Fitting an antibody to a flavin reductase-like protein

A surface that mixes opposite charges with exposed aromatic rings poses a chemical problem: a binder must cover the rings while giving each buried polar group a partner in place of water. Such a site lies on the flavin reductase like domain-containing protein of Negativicoccus succinicivorans, and our binder is an antibody Fv. All structures and binding effects here are computed, with none measured by experiment.

Target sequence: MATEWNTLTPAEAAAKFIGAVRGGVFLTTGTLTEANSMYLNWGSIGYRWRRYVVTICVKPSRYTHELLEKRNEFTISVPLRDDYRSMLQYCGTHSGRDEDKITAAGLTLCAPKQGSTPVLGGTGWMHLECRTLQSLAFPKESLDPEIFSFFYDRDPDDVHTFYVAEIMSAYEV

Starting antibody: VH: QVQLQESGPGLVEPSGTLSLTCAVSGGFSSGGVLWTWVRQTPGTGLEWIGEINHKKKTNYNPSLKSRVTISVDKSKNQFSLKLSSVIAADTAAYYCARSFDEFFPFAYWGQGTLVTVSS VL: DIQMTQSPSSLSASVGDRVSITCRASQNILVGTNWYQQKPGKAPKLLINAADNLQSGVPSRVSGSGSGTDFTLTISSLQSEDFATYYCQQSRSRTSTFGQGTKVEIK

Modelled complex:
Amino acid sequence: MATEWNTLTPAEAAAKFIGAVRGGVFLTTGTLTEANSMYLNWGSIGYRWRRYVVTICVKPSRYTHELLEKRNEFTISVPLRDDYRSMLQYCGTHSGRDEDKITAAGLTLCAPKQGSTPVLGGTGWMHLECRTLQSLAFPKESLDPEIFSFFYDRDPDDVHTFYVAEIMSAYEV
Amino acid sequence: QVQLQESGPGLVEPSGTLSLTCAVSGGFSSGGVLWTWVRQTPGTGLEWIGEINHKKKTNYNPSLKSRVTISVDKSKNQFSLKLSSVIAADTAAYYCARSFDEFFPFAYWGQGTLVTVSS
Amino acid sequence: DIQMTQSPSSLSASVGDRVSITCRASQNILVGTNWYQQKPGKAPKLLINAADNLQSGVPSRVSGSGSGTDFTLTISSLQSEDFATYYCQQSRSRTSTFGQGTKVEIK
């Protein structure tokens, strides 16, 4: 009853994010009535511009990229329970252009603590509420040739856009 | 739910053209998706034939490239395979499949259809 | 092209056995290996992507490991539904190739 949210330091949030990201986390953008959630398994947390930041990568071909280009916020929901795995895989294999992925995956939305972008509902999450500071399309000439070959040869024009965002709030529920 | 179903003639004469269609339900026009053909024989196992993306860009197995055409019909939610100048070695089960780029290579498969090349 | 050499080509095992299947890539593919299970008359089913990321609905007795060129699929305690053929696959951004398959048969 006391606190349903446990505020985290940036160091605590970074540890949980890095520990989970290879297995996947949810990237959410939009509003409570029109949100999209995407599978995300690449990212970093660091310190830049005297702020704690998260860096994410999204390809222009993904629906989430359109939404991120229109908005300066997003949330990250890190699952702390294994039973979210099927919902995560659903979001990683379906497009929000074609359907309401959140409802179809069996997810719910919850109002954010600080910003305006929803977080995923229920318990067993770490949430990051993020405000975008920079977006930058990946300069393909700067990529190591092996990395380019592994990840971008099939569509060299669909390289990731980096989004560097301030972590405005980090908490568990 | 994404579901894929192959259809087409099960028997093709030598030197003819193998022609298959994959009907897709549940999310055809998505960016980041690759529509794929794979075939299988007891002797060669699984063999990737090629793929097409939402911009109609194709990539083909080099050993088959000269004979393969993959195309998409967005209005019908279908993609297709044509393999020309077929020989007995092209007798196989043919599967259509869908991948999302960096995460789920072939998470969705059709049930497969056997095509026999025989006179 | 990147060749995937899978071994063994077949194995015989009993329920409860621990089995391991290996796959070697002809060059470094980082963690770019996926694993599939196929039962007779059925399409392949994705079990593991990115060397060790277990798909939803796959039991925890199935695991993957490796990076670089050497990859392993392990079933820690074989069950009756695990008798099938298993394939590894490399997935580069240009082409894709499969291993030859490993048939896991009941002893």

Numbering runs sequentially along each chain. Antibody residues are marked heavy or light, and unmarked residues belong to the target. Each step makes several swaps in the template, the best design so far.

Where heavy N59E+F104R and light R92G are made, predicted affinity falls sharply. In the template, heavy Phe104 lies against Gln89, Gly92 and Thr93, and heavy Asn59 grazes Arg154. Light Arg92 rests on Phe150 and hydrogen-bonds to Ser149 and, through its backbone, Arg154. The variant cannot be placed reliably, so lost packing is only a plausible cause. The template stays.

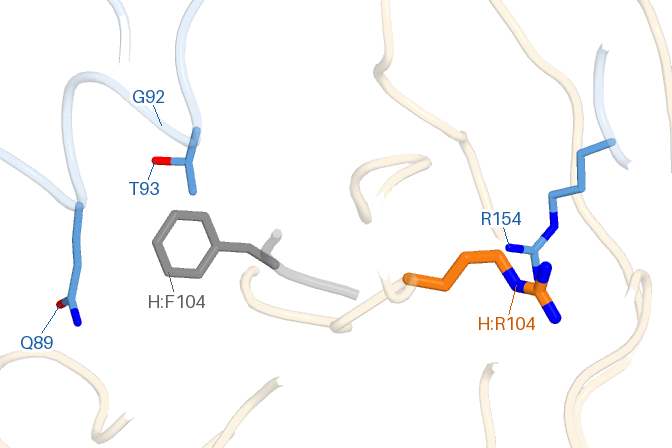
Heavy F104R is overlaid on the earlier pose near Gln89, Gly92 and Thr93, with the old side chain gray, the new one orange and target residues blue. Dashes in these pictures mark polar contacts in a single prediction; the description keeps to bonds found in a majority of the models.

With heavy F100K+F104Y and light N28D, affinity is expected to decrease greatly. Heavy Phe100 originally covers Arg62, Gly92, Thr93 and His94, while light Asn28 only skirts Glu146 and Phe150. Lysine might bring positive charge too near Arg62, and tyrosine adds a hydroxyl that needs a partner, but no dependable bound structure is available to test either idea. The swaps are dropped.

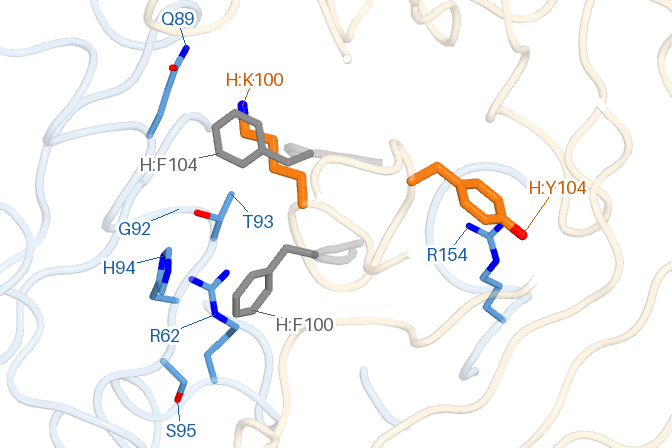
Heavy F100K+F104Y is overlaid on the earlier pose beside Arg62, Gln89, Thr93 and His94.

Once heavy F103L and light S93G+R94S are introduced, the antibody is predicted to bind far more tightly. Heavy Leu103 keeps the old ring's contact with Tyr39 and adds Asn41. Light Gly93 gives up packing on Asp153 but bonds to Ser149 and Arg154 through its backbone. Light Ser94 rests against Arg154, whereas the arginine formed a salt bridge with Asp153. Nearby, light Arg92 gains a bridge to Glu146, and heavy Glu102 trades Lys59 for Trp42. Smaller side chains may let the loops settle better, though no swap can be credited alone. This variant becomes the template.

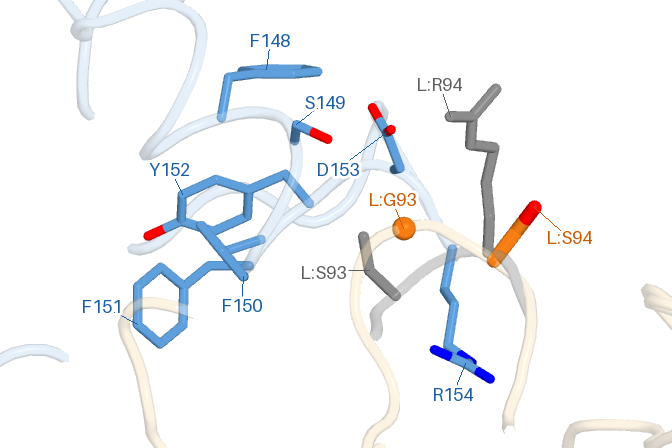
Light S93G+R94S is shown along the target segment from Phe148 to Arg154.

For heavy V33I and light N28H+S91N, predicted binding stays about level. Heavy Ile33 just reaches Thr93, and light His28 gains a hydrogen bond to Glu146. However, light Asn91 loses the serine's backbone bond to Arg154, and the bridge from light Arg92 to Glu146 disappears. Gains and losses may cancel, and the template is unchanged.

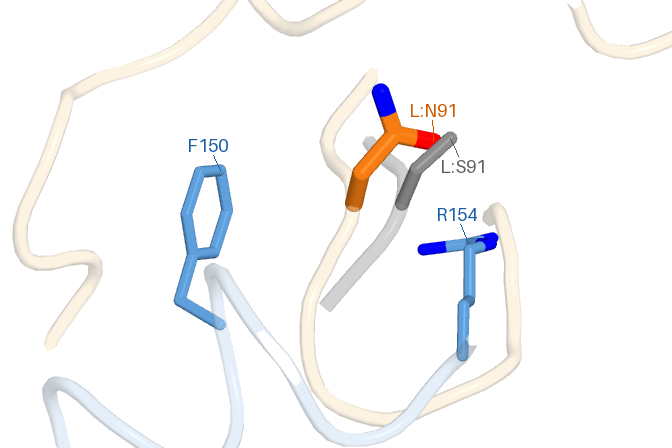
Light S91N appears with Phe150 and Arg154.

Relative to the template, heavy E102D with light L30F is predicted to bind better. The shorter heavy Asp102 loses the hydrogen bond to Trp42 and merely brushes Phe151. Light Phe30 meets Phe150 as leucine did, and the backbone bond from light Gly93 shifts from Ser149 to Phe150. Ring-to-ring packing is a reasonable explanation, although the swaps are not tested separately. Both are carried forward.

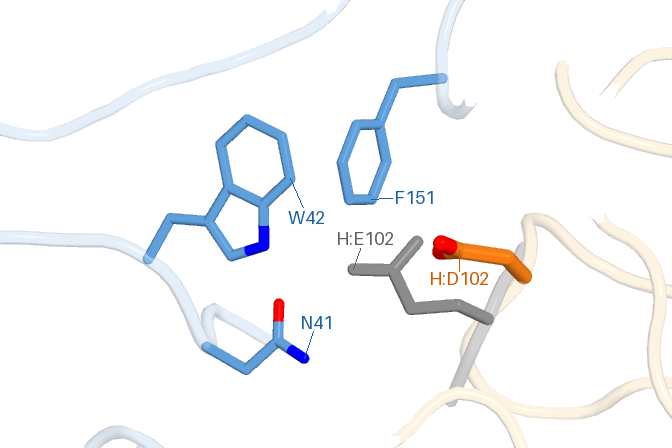
Heavy E102D is shown near Asn41, Trp42 and Phe151.

Here is what heavy L34F and light V31D+R92G do: they raise predicted affinity. Heavy Phe34 packs against Arg154, which leucine hardly reached, and an aromatic face generally suits arginine's flat, charged end. Light Asp31 turns a glancing contact with Arg22 into a salt bridge. Light Gly92 largely withdraws from Phe150, while light Phe30 gains Phe151, and heavy Asn59 and heavy Ser99 form hydrogen bonds to Arg154. All three swaps enter the template. Light R92G also appeared in the first step, so a losing combination need not condemn each member.

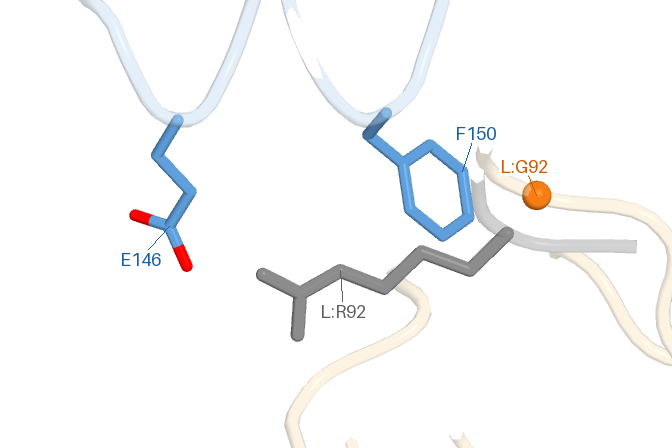
Light R92G is drawn with Glu146 and Phe150.

Where heavy G31L+K57R+D101E is made, modelled affinity drops steeply. Heavy Leu31 presses on Arg97, which glycine scarcely touched. Heavy Arg57 exchanges packing on Asp155 for Pro156 and bonds to the backbones of Asp153 and Arg154. Heavy Glu101 loses the aspartate's bridge to Lys59 and now lies near Asp155 as well as Asp158. Charge repulsion or the loss of glycine's flexibility could outweigh the new bonds. The template stands.

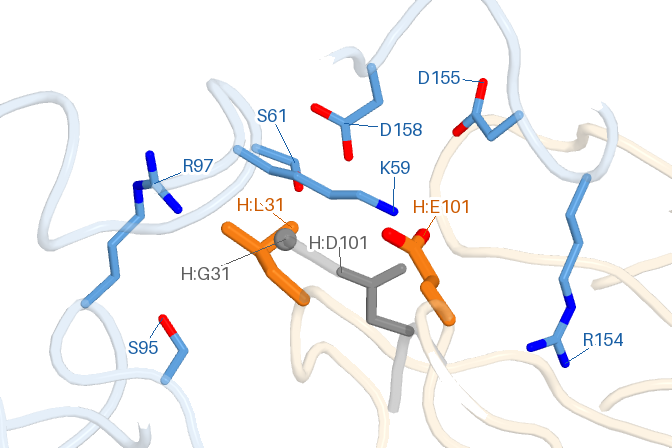
Heavy G31L+D101E is shown among Lys59, Arg97, Asp155 and Asp158.

In the event of heavy F104G and light N28H+S94G, affinity is expected to decrease. Removing the heavy Phe104 ring forfeits packing on Tyr39, Gln89, Gly92 and Thr93, and heavy Phe100 also loses Arg62 and His94. Light His28 only grazes Glu146, while light Gly94 loosens its contact with Asp153. The missing ring seems the likeliest cause, and the variant is set aside.

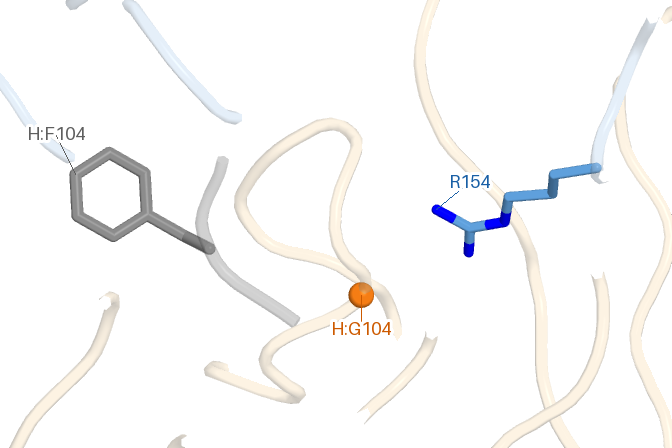
Heavy F104G appears near Arg154, with the old binder overlaid on the new pose.

Once heavy K57R+D101E and light N53I are introduced, the antibody is predicted to bind about as before. Heavy Arg57 again bonds to the target backbone, but heavy Glu101 now replaces the Lys59 bridge with one to Arg62. Light Ile53 leans on Arg22, where asparagine had only marginal contacts elsewhere. The earlier steep loss with these two heavy swaps may therefore trace to heavy G31L, unless light Ile53 compensates here. The template is retained.

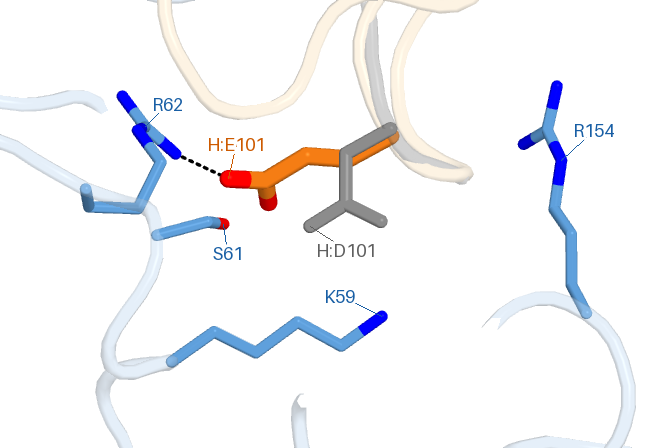
Heavy D101E is shown with Lys59, Ser61, Arg62 and Arg154.

For heavy F100Y and light S56R, computed binding goes down. Heavy Tyr100 keeps the phenylalanine's partners and adds Ser95, but heavy Phe104 loses Tyr39 and Gly92, and heavy Asp101 loses its bridge to Lys59. Light Arg56 still meets Ser86 but lacks the backbone bond to Gln89. The larger side chains may disturb a close fit, and neither is kept.

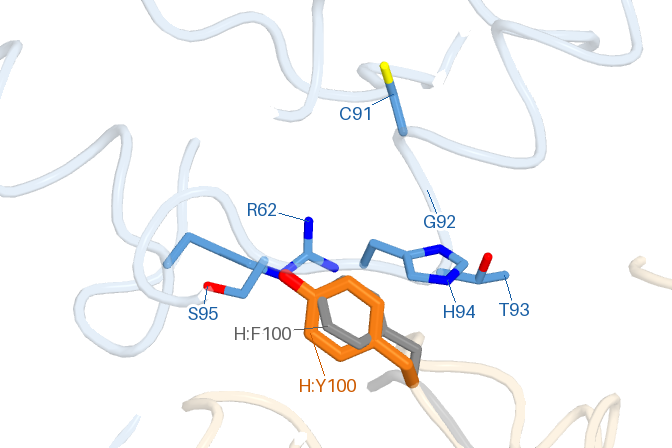
Heavy F100Y is drawn beside Arg62 and the stretch from Cys91 to Ser95.

Relative to the template, heavy F28H with light Q55L+S56Q is predicted to bind about the same. Heavy His28 makes a new contact with Asp98. Light Leu55 replaces a hydrogen bond to Gln89 with packing, and light Gln56 preserves the serine's contacts with Ser86 and Gln89. These positions appear fairly tolerant, and the template stays.

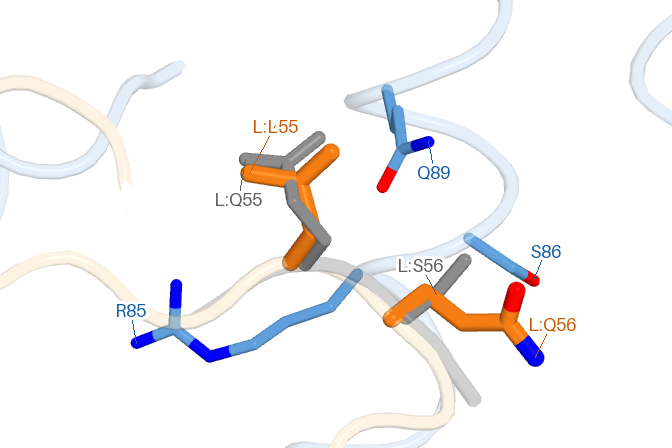
Light Q55L+S56Q appears with Arg85, Ser86 and Gln89.

Here is what light S56G+S94G does: it leaves predicted affinity roughly unchanged. Packing on Ser86 and Asp153 fades, but light Gly56 keeps the backbone bond to Gln89. Neither serine side chain seems essential, which strengthens the case against heavy F104G in the earlier step containing light S94G. The glycines are not adopted.

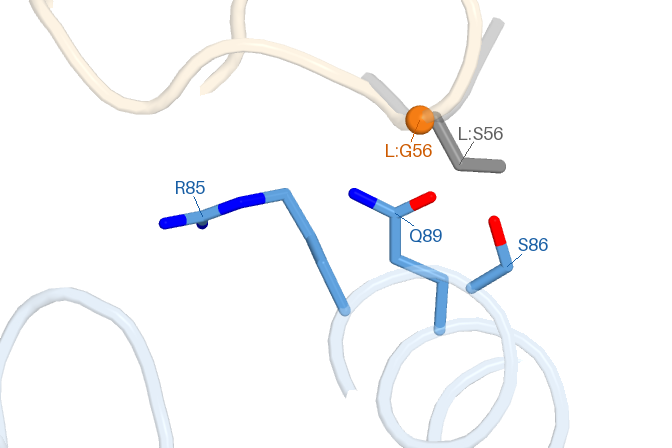
Light S56G is shown beside Arg85, Ser86 and Gln89.

Where heavy E51Y+R98N and light G93Y are made, predicted affinity falls. Heavy Tyr51 touches Arg154 but cannot replace the glutamate's salt bridge, and heavy Asn59 and heavy Ser99 lose their bonds to that residue. Heavy Asn98 lacks the arginine's bond to the Thr93 backbone. Light Tyr93 adds packing on Ser149 and Phe150, apparently too little to repay these polar losses. The template holds.

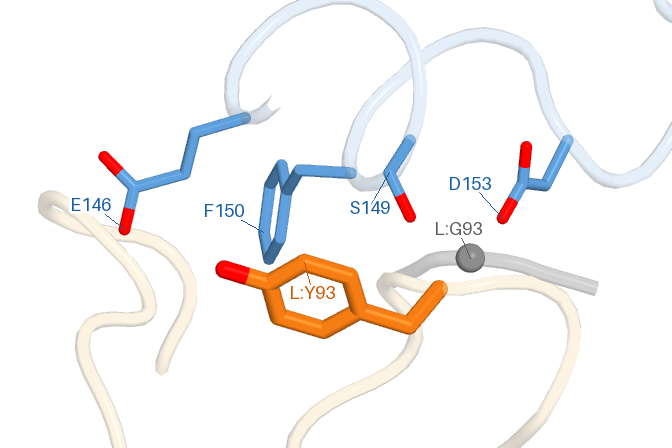
Light G93Y is drawn with Glu146, Ser149, Phe150 and Asp153.

With heavy S29K+K57R, affinity is expected to stay about the same. Heavy Lys29, like serine, hardly reaches Asp98. Heavy Arg57 bonds to the backbones of Asp153 and Arg154 and extends its packing from Asp155 to Arg154 and Pro156. The contacts do not explain why this brings no gain, and the swaps are left out.

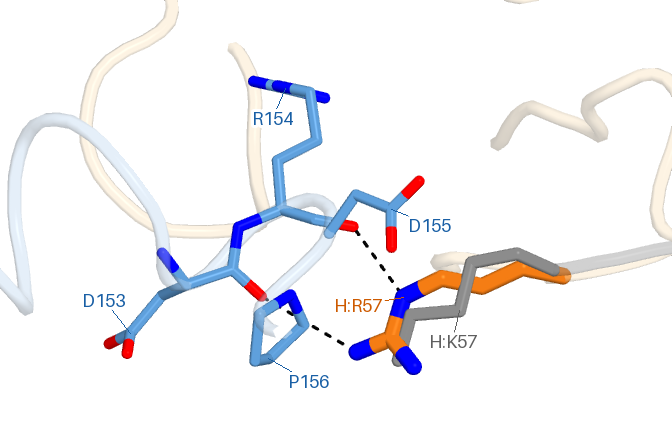
Heavy K57R is shown along Asp153, Arg154, Asp155 and Pro156.

The best design is thus the template from the sixth step, carrying heavy L34F+E102D+F103L and light L30F+V31D+R92G+S93G+R94S. It is predicted to bind far better than the start, and its interface is modelled with confidence.

Final antibody: VH: QVQLQESGPGLVEPSGTLSLTCAVSGGFSSGGVFWTWVRQTPGTGLEWIGEINHKKKTNYNPSLKSRVTISVDKSKNQFSLKLSSVIAADTAAYYCARSFDDLFPFAYWGQGTLVTVSS VL: DIQMTQSPSSLSASVGDRVSITCRASQNIFDGTNWYQQKPGKAPKLLINAADNLQSGVPSRVSGSGSGTDFTLTISSLQSEDFATYYCQQSGGSTSTFGQGTKVEIK

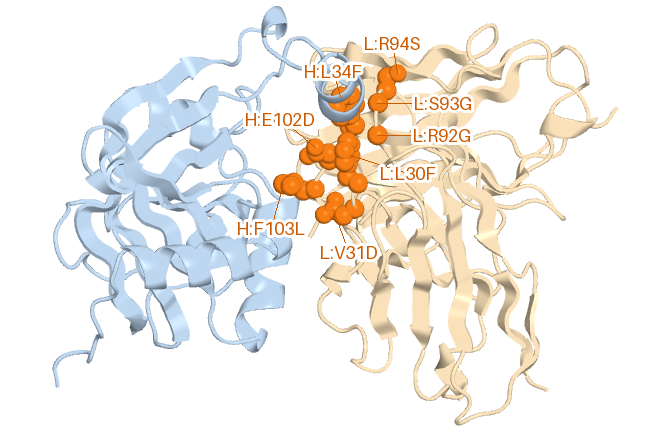
The final complex shows the target in pale blue and the binder in pale orange, with side chains that differ from the start as orange spheres.

The predictions favor phenylalanines at heavy 100 and 104 over the patch around Gly92 and Thr93, with heavy Arg98 bonding to the backbone there and heavy Leu103 against Tyr39. They favor surrounding Arg154 with a ring at heavy 34, an acid at heavy 51 and hydrogen-bonding partners at heavy 59 and 99. An acid at heavy 101 appears to need a positive partner, Lys59 or Arg62. In the light chain, the preferred pattern is an aromatic at 30 for Phe150 and Phe151, acids at 31 and 52 for Arg22, and small residues from 92 to 94.

Since the swaps come in groups, each preference is an inference. On that basis, the predictions advise against replacing either central phenylalanine, adding bulk at heavy 31, or trading the polar bonds to Arg154 and Thr93 for packing alone.